# An antibody Fv against the flagellar export chaperone FliS

The target is the flagellar export chaperone FliS from a Chloroflexota bacterium.

Target sequence: MAPVPYYAYARAQATTSSQAELAVLLYRGAVRFAAKARIQLSSRDLEGTHKSLLRAQEVLVELMIGFKPGSDQFSQDLFGLHNYIYERLYEANIRKDVAPLDEALRHLRELLETWESISLPPSARPAAASVVSIDRHC

Starting antibody Fv, VH then VL, each chain numbered sequentially: VH: QVQLVQSGAEVKKPGSSVKVSCEASGVSINDYGFSWVRQAPGQGLEWMGGIIPVYGTTNYAQKFQGRVTITADGLTSTVYMELSRLRSEDTAVYFCARDLGSLFLGFFGLAIWGQGTMVTVSA VL: DIQMTQSPSSLSASVGDRVTITCRASQSIDIFVNWYQQKPGKAPSLLIFSASSLQSGVPSRFSGSGSGTDFTLTISSLQPEDFATYYCQQSLDDPLTFGQGTKVEIK

Structure prediction before any mutation:
Amino acid sequence: MAPVPYYAYARAQATTSSQAELAVLLYRGAVRFAAKARIQLSSRDLEGTHKSLLRAQEVLVELMIGFKPGSDQFSQDLFGLHNYIYERLYEANIRKDVAPLDEALRHLRELLETWESISLPPSARPAAASVVSIDRHC
Amino acid sequence: QVQLVQSGAEVKKPGSSVKVSCEASGVSINDYGFSWVRQAPGQGLEWMGGIIPVYGTTNYAQKFQGRVTITADGLTSTVYMELSRLRSEDTAVYFCARDLGSLFLGFFGLAIWGQGTMVTVSA
Amino acid sequence: DIQMTQSPSSLSASVGDRVTITCRASQSIDIFVNWYQQKPGKAPSLLIFSASSLQSGVPSRFSGSGSGTDFTLTISSLQPEDFATYYCQQSLDDPLTFGQGTKVEIK
């Protein structure tokens, strides 16, 4: 029997024990696909660039499905940031342009670092770790 | 506890094929990606290819393209690697390994390894 | 293909020593490097993934650092069970490639 279609978020949920671990997995995947696209773009592999950016965009869609905005400002800001990154990846793909791609990568790396520090046990956290704020009222 | 158990050692003649099995226990193989890595005697590790069983997608190192086939059977929770047109330099231990995650066609890191299968190719 | 060059190829150390192994990628691989430990006659085991993330069950004396092209595995205080061969591996692009290995031997 053919497998039922599934989304990256739902599949990752079956293999993780927390929302933070799920977020880390998804952000790591998005960084991987975007970073691969960055290499492919530099080597003028436009077909590879297209495929890798589509995969990164798919991960952002999964993030937006999994982190729906609620009534609180944090969830709304996070959704807005995910959507902004998606738009940057889309523009990078349409234009084959490294500038929006590098911007998307910067945001994704910051998100990954932030969520990794949240998912660690307190005893394993680096003393100097910083948390990226997405509060627009800072 | 997740374990990967591979089929036993094999002795093969040049020009023949070998098919090594890797049975996963304690988990559905559709939740993870799997890789095959070989190690010739006294040498380092060499990635051969991988499979994401739920998508049915495979990816092979160029060196082995056309000679290696990686397949999976969800009903038996078994991943297979078949290497054809064997040569003496294919003598190696062949490992299967499970990746950290299954979300993407790429691989993040090989967290769980089978015990290895020695394949000896000699006339 | 992305080539991974490890240094040194071998080293001798005593229990309690701080050991540093380096790995250089032929092009940027972001954070996508893994480190494995292998003892003779055994399968490799994952120590570090994504440059600095410690695999579950791995002692805290192991740490990884780096991004881009230069990466380091550090063992802060070498233990008897740490005498083994260590491999880095890039996981950004196909084919996934390993460094040639670093053998850590007892002095």
């Amino acid at each position: 029997m053919a497998p039922v279609p599934y989304y990256a978020y739902a599949r990752a949920q079956a293999t993780t024990s927390s929302q933070a671990e799920l977020a880390v997995l998804l952000y790591r995947g998005a960084v991987r696909f975007a970073a691969k696209a960055r290499i492919q773009l530099s080597s003028r592999d436009l077909e590879g660039t297209h495929k890798s950016l589509l995969r990164a965009q798919e991960v952002l869609v999964e993030l937006m499905i999994g982190f729906k905005p609620g009534s609180d400002q944090f969830s709304q800001d996070l959704f807005g940031l995910h959507n902004y990154i998606y738009e940057r990846l889309y523009e990078a793909n349409i234009r084959k342009d490294v500038a929006p791609l590098d911007e998307a990568l910067r945001h994704l790396r910051e998100l990954l670092e932030t969520w990794e520090s949240i998912s660690l046990p307190p005893s394993a956290r680096p003393a100097a770790a910083s948390v990226v704020s997405i509060d627009r009222h800072c | 506890q997740v374990q990967l158990v591979q089929s036993g050692a094999e002795v093969k003649k040049p020009g023949s094929s070998v098919k090594v099995s890797c049975e996963a226990s304690g988990v559905s193989i559709n939740d993870y990606g799997f890789s095959w890595v070989r190690q010739a005697p006294g040498q380092g590790l060499e990635w051969m290819g991988g499979i994401i069983p739920v998508y049915g997608t495979t990816n092979y190192a160029q060196k082995f393209q056309g000679r290696v086939t990686i397949t999976a059977d969800g009903l038996t929770s078994t991943v297979y690697m078949e290497l054809s047109r064997l040569r003496s330099e294919d003598t190696a231990v062949y490992f299967c390994a499970r990746d950290l995650g299954s979300l993407f066609l790429g691989f993040f890191g090989l967290a769980i390894w089978g015990q290895g299968t020695m394949v000896t190719v000699s006339a | 293909d992305i080539q991974m060059t490890q240094s040194p190829s071998s080293l001798s150390a005593s229990v309690g020593d701080r050991v540093t192994i380096t790995c250089r990628a032929s092009q940027s691989i972001d954070i996508f490097v893994n480190w494995y430990q292998q003892k003779p006659g055994k399968a490799p085991s994952l120590l570090i993934f994504s440059a600095s993330s410690l695999q579950s069950g791995v002692p805290s004396r192991f740490s990884g650092s780096g991004s881009g092209t230069d990466f380091t595995l550090t063992i802060s205080s070498l233990q008897p069970e740490d005498f083994a061969t260590y491999y880095c591996q890039q996981s950004l692009d196909d084919p996934l490639t390993f460094g040639q290995g670093t053998k850590v031997e007892i002095k």

All structures here are modelled, and binding effects are judged in silico by a model's interface score, so nothing below has been measured.

1. What happens when VH V54→A in CDR-H2, VL F32→A in CDR-L1 and VL L92→Y in CDR-L3 are made together? Predicted binding is greatly reduced, and the parent sequence stays. In the parent, VL F32 packs against target V31 and R32, and VL L92 against target A35, K36 and I39, while VH V54 has no steady contact. The variant yields no reliable pose, so its new contacts cannot be read. Lost side-chain bulk at VL 32 may contribute, but the three substitutions are not separated.

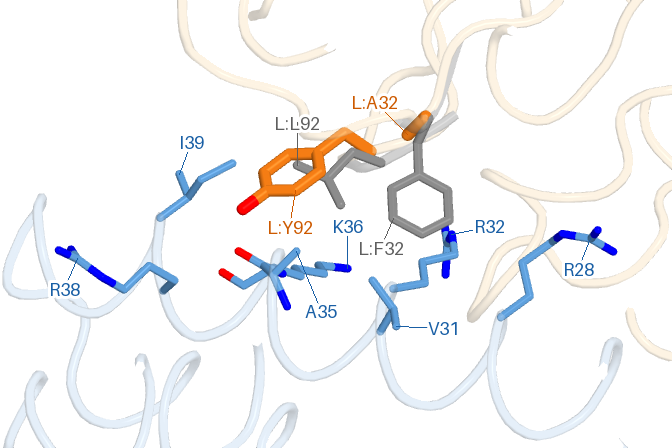
VL L92→Y and VL F32→A laid onto the parent pose, near target V31, R32, A35, K36 and I39, with old side chains gray, new ones orange and target residues blue. The close-ups each come from a single predicted structure, whose polar contacts are dashed; the text counts only contacts that most of the models share.

2. Does VL D30→V, a single substitution in CDR-L1, help or hurt? The variant scores far below the parent sequence, which is kept. VL D30 forms a salt bridge with target R109 and also packs against target A35. Valine carries no charge, so it cannot keep that salt bridge, which probably explains much of the predicted loss. The model offers no trustworthy pose for the variant.

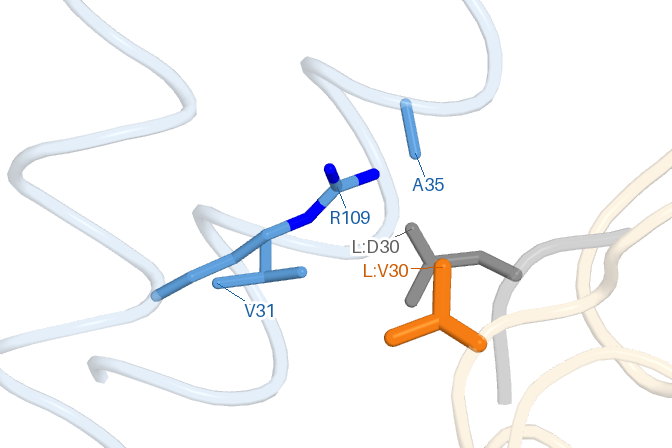
VL D30→V with target V31, A35 and R109.

3. How does the parent sequence respond to VH N30→D in CDR-H1, VH F104→L in CDR-H3 and VL L92→Y in CDR-L3? The modelled interface deteriorates sharply, and none of the three is carried forward. VH F104 packs against target V59, and VL L92 covers target A35, K36 and I39; VH N30 has no steady contact. Leucine is still greasy but lacks phenylalanine's aromatic ring, which may matter at VH 104. With the binding mode left uncertain, the blame cannot be divided.

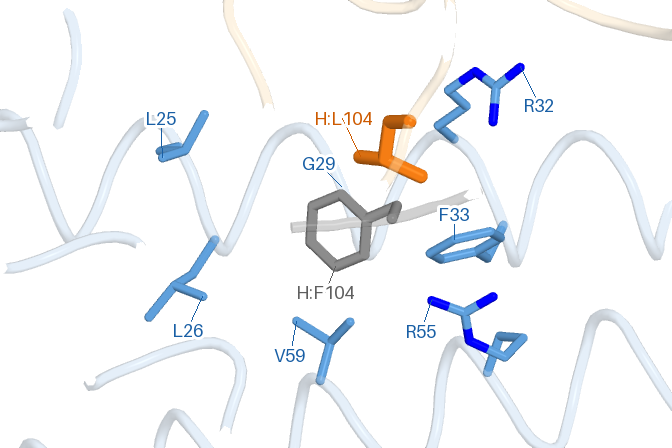
VH F104→L laid onto the parent pose, near target L25, L26, G29, R32, F33, R55 and V59.

4. Can VL S91→R, in CDR-L3, be accommodated? By the score the variant is far inferior, so serine stays. The backbone of VL S91 hydrogen-bonds to target R32. The substitution leaves a backbone in place but adds a large positive side chain to a neighborhood that already holds target R32 and K36. Charge repulsion and crowding are the likely trouble, though without a dependable pose this remains an inference.

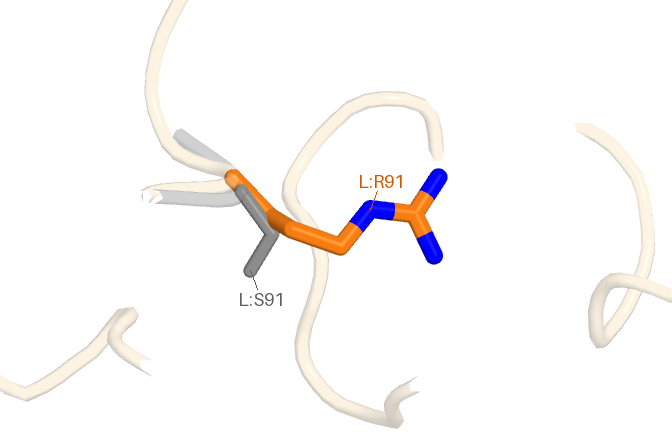
VL S91→R laid onto the parent pose, with no target residue close enough to be drawn.

5. What if VH V54→R, VL F32→V and VL L92→P are combined? This variant is predicted to diminish binding severely, and the parent sequence is unchanged. The two light-chain residues supply packing against target V31 and R32 (from VL F32) and target A35, K36 and I39 (from VL L92). Valine and proline are both smaller than what they replace, so less buried surface is a reasonable guess. No settled pose emerges, and the part played by VH V54→R is unknown.

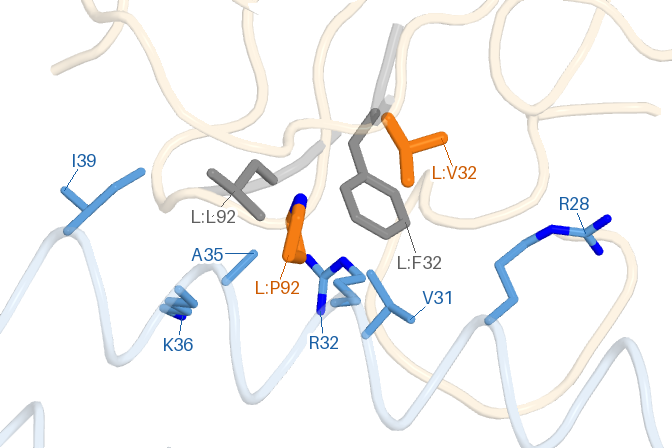
VL L92→P and VL F32→V laid onto the parent pose, near target R28, V31, R32, A35, K36 and I39.

6. Would an aromatic residue serve better in CDR-H1, through VH D31→Y? It scores below the parent sequence, a plain loss though not a drastic one, and is dropped. VH D31 only grazes target T15, and VH Y31 finds no steady contact at all. The pose also shifts, and VH F108 no longer packs against target L25. That lost hydrophobic contact may account for the predicted drop.

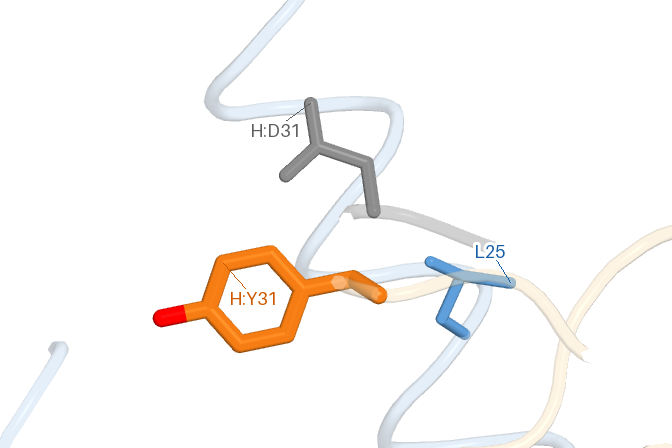
VH D31→Y, with the old binder laid onto the new pose, near target L25.

7. And VH V54→L, VH F107→Y and VL F32→E, made at once? Predicted binding falls steeply, so the parent sequence carries on. VH V54 has no steady contact and VH F107 only a slight one with target R32, whereas VL F32 packs against target V31 and R32. Glutamate might seem to suit an arginine, but it gives up the aromatic surface and places charge beside target V31. That is a plausible cause, not an isolated one, and the pose is again unresolved.

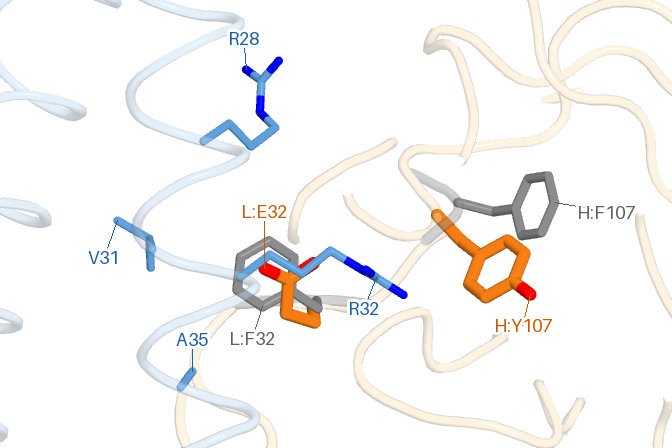
VL F32→E and VH F107→Y laid onto the parent pose, near target R28, V31, R32 and A35.

8. What does VH G106→R do in CDR-H3? The modelled interface is much worse, and glycine is retained. VH G106 makes only slight contact with target R32. Arginine brings a long, positively charged side chain towards a residue that is itself positive, so repulsion is the simplest inference. The model does not commit to a pose that could confirm it.

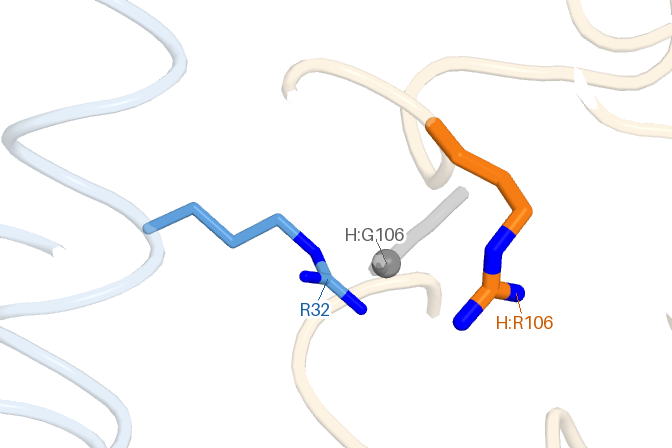
VH G106→R laid onto the parent pose, near target R32.

9. Is VL Q27→I, a polar-to-greasy substitution in CDR-L1, an advantage? Predicted binding is essentially unchanged, and the parent sequence is not replaced. VL Q27 brushes target I39, while VL I27 packs against it properly. The pose moves: VH L103 gains packing on target R11 and VH F104 on target A8, but VH F108 loses target L25. The gains and the loss may roughly cancel.

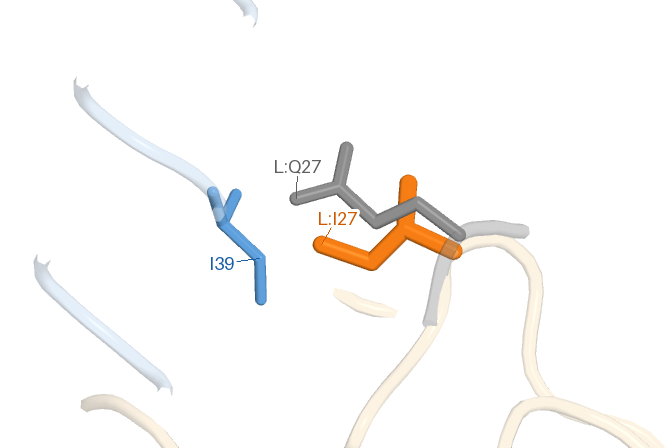
VL Q27→I with target I39.

10. How does a variant with VH F108→P, VL D30→N and VL F49→Y fare? It is far inferior by the score and is set aside. VH F108 packs against target L25, G29 and R32, VL D30 bridges target R109, and VL F49, a framework residue, packs against target R28. Asparagine is close to aspartate in size but uncharged, so the salt bridge cannot survive. This agrees with the valine variant at VL 30, yet the other two substitutions may also contribute, and no clear pose is available.

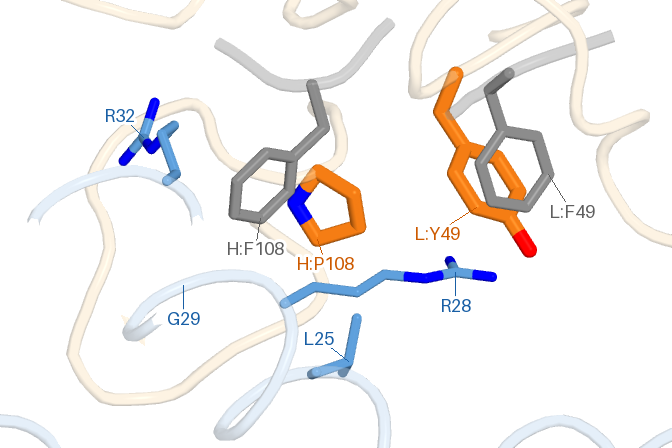
VH F108→P and VL F49→Y with target L25, R28, G29 and R32.

11. Since target R32 is positive, could VL F32→D work on its own? The variant is predicted to diminish binding greatly, and phenylalanine stays. VL F32 packs against both target V31 and R32. Aspartate is small and charged, so it cannot replace that aromatic packing; any attraction to the arginine evidently does not compensate in the model, which gives no firm pose.

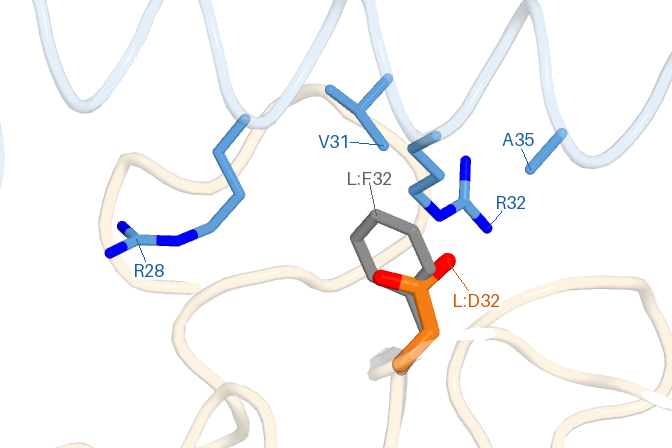
VL F32→D laid onto the parent pose, near target R28, V31, R32 and A35.

12. What about exchanging a greasy residue for an acidic one in CDR-H3, with VH F108→E? Predicted binding is improved, and this variant becomes the parent sequence. VH F108 packs against target L25, G29 and R32; VH E108 only lightly touches target L25, R28 and R32 in a shifted pose. Contacts alone therefore do not explain the gain, though a negative charge near two arginines is a sensible inference.

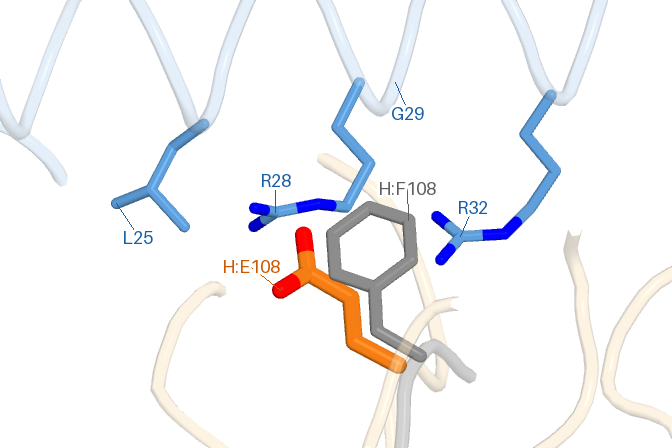
VH F108→E with target L25, R28, G29 and R32.

13. Starting from that new parent, what do VH G106→E, VL I31→F and VL S53→K do together? The score rises far above the parent's, and all three are carried forward. VH E106 forms a salt bridge with target R55 and packs on target R32 and F33, where glycine had no steady contact. VL F31 packs on target R28, V31 and L112, which isoleucine barely met. VL K53 bridges target E116, although it sits near the like-charged target R28. The pose shifts too: VH L103 gains target L25 and L26, and VH F104 gains target G29, while VH D31 loses its salt bridge with target R11 and VL D30 its packing on target A35. Better-matched charge and more aromatic surface probably help, but the shares are unknown.

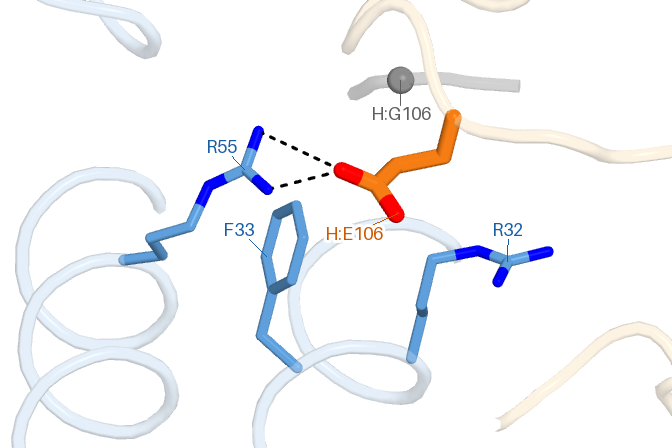
VH G106→E with target R32, F33 and R55.

14. Does VL S28→I, in CDR-L1, add anything to this parent? The score is about level, so serine is kept. VL S28 lightly touches target I39; isoleucine does the same and also brushes target R109. Elsewhere, the salt bridges from VH E108 to target R28 and from VL K53 to target E116 disappear. Why the score holds steady despite this is not clear from the contacts.

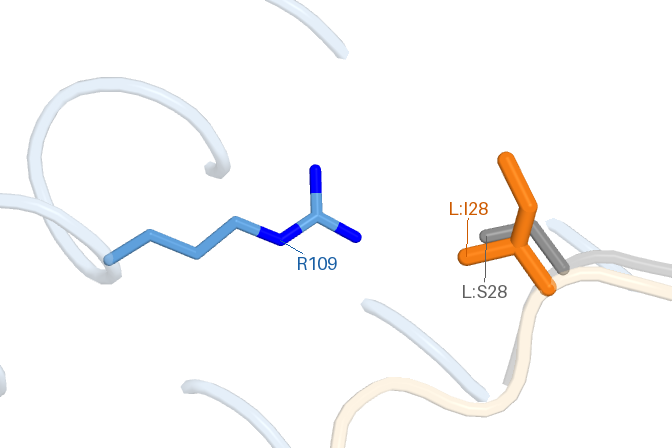
VL S28→I with target R109.

15. With the improved surroundings, can VL F32→A now be tolerated by itself? Predicted binding is much reduced, and the parent sequence stands. VL F32 packs against target V31 and R32, whereas VL A32 merely touches target R32. The pose shifts, VH L103 loses target L25 and L26, and VH F104 loses target G29. New contacts, including VH D31 with target Y7, do not make up for this. Alanine's small size is the likely root.

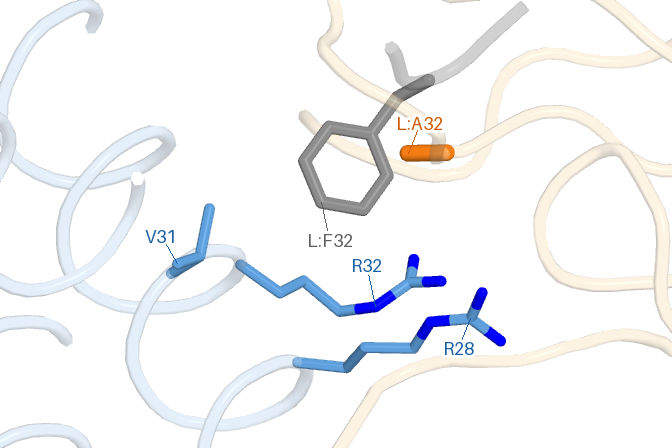
VL F32→A with target R28, V31 and R32.

16. Finally, how do VH Y55→I in CDR-H2, VH L103→H in CDR-H3 and VL F31→W in CDR-L1 behave together? The variant is far inferior by the score and is not adopted. VH L103 packs among target A8, A12, L25 and L26, but VH H103 sits against target Y6 and Y9 instead. VL W31 keeps target V31 and L112, gains R109 and loses R28, while VH I55 gains packing on target V4. VH F104 also leaves target G29 and F33. Histidine is more polar than leucine and may suit the greasy pocket less, but the substitutions are not separated.

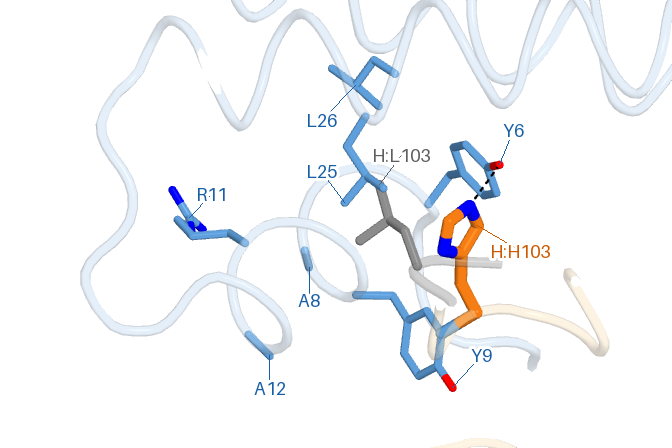
VH L103→H with target Y6, A8, Y9, R11, A12, L25 and L26.

The best sequence overall is therefore the parent from paragraph 13, which carries VH F108→E, VH G106→E, VL I31→F and VL S53→K and is predicted to be far superior to the start.

Final antibody Fv, VH then VL: VH: QVQLVQSGAEVKKPGSSVKVSCEASGVSINDYGFSWVRQAPGQGLEWMGGIIPVYGTTNYAQKFQGRVTITADGLTSTVYMELSRLRSEDTAVYFCARDLGSLFLEFEGLAIWGQGTMVTVSA VL: DIQMTQSPSSLSASVGDRVTITCRASQSIDFFVNWYQQKPGKAPSLLIFSASKLQSGVPSRFSGSGSGTDFTLTISSLQPEDFATYYCQQSLDDPLTFGQGTKVEIK

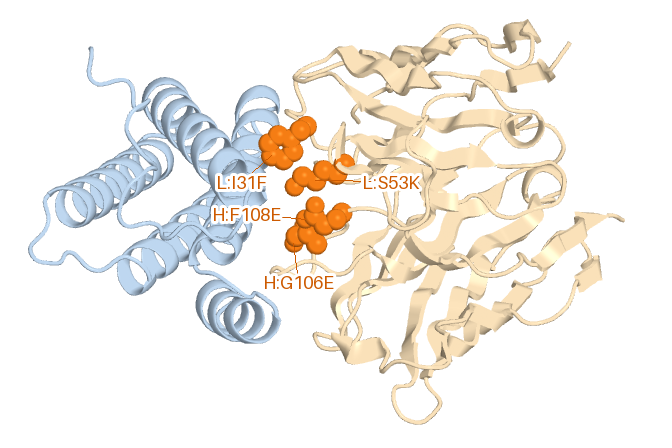
The whole final complex, with the target pale blue, the binder pale orange and the side chains that differ from the start as orange spheres.

What does this target want from a binder? The predictions favor greasy anchors set among acidic residues, because the site mixes hydrophobic helix surface with many arginines. The clearest anchor is VL 32, which wants phenylalanine: alanine and aspartate each fail alone, and valine and glutamate fail in company. VL 30 wants a negative charge facing target R109, since valine fails alone and asparagine fails in a combination.

In CDR-H3, glutamate at VH 108 is favored on its own evidence, and the final model shows it bridging target R28 and R32. Glutamate at VH 106 looks suitable near target R32 and R55, while arginine there is strongly disfavored; the glutamate, however, was tried only alongside VL F31 and VL K53, whose own merits also remain unseparated. Leucine at VH 103, phenylalanine at VH 104 and leucine at VL 92 supply packing in the final model, and replacements so far came only in losing combinations, so keeping them is prudent rather than proven.

The main things to avoid are added positive charge facing the arginines, as at VH 106 and probably VL 91, and the loss of aromatic bulk at VL 32. A lysine may still suit a spot beside an acidic target residue, as VL K53 does near target E116. Extra greasy contact at the edge, at VL 27 or VL 28, brings no predicted gain.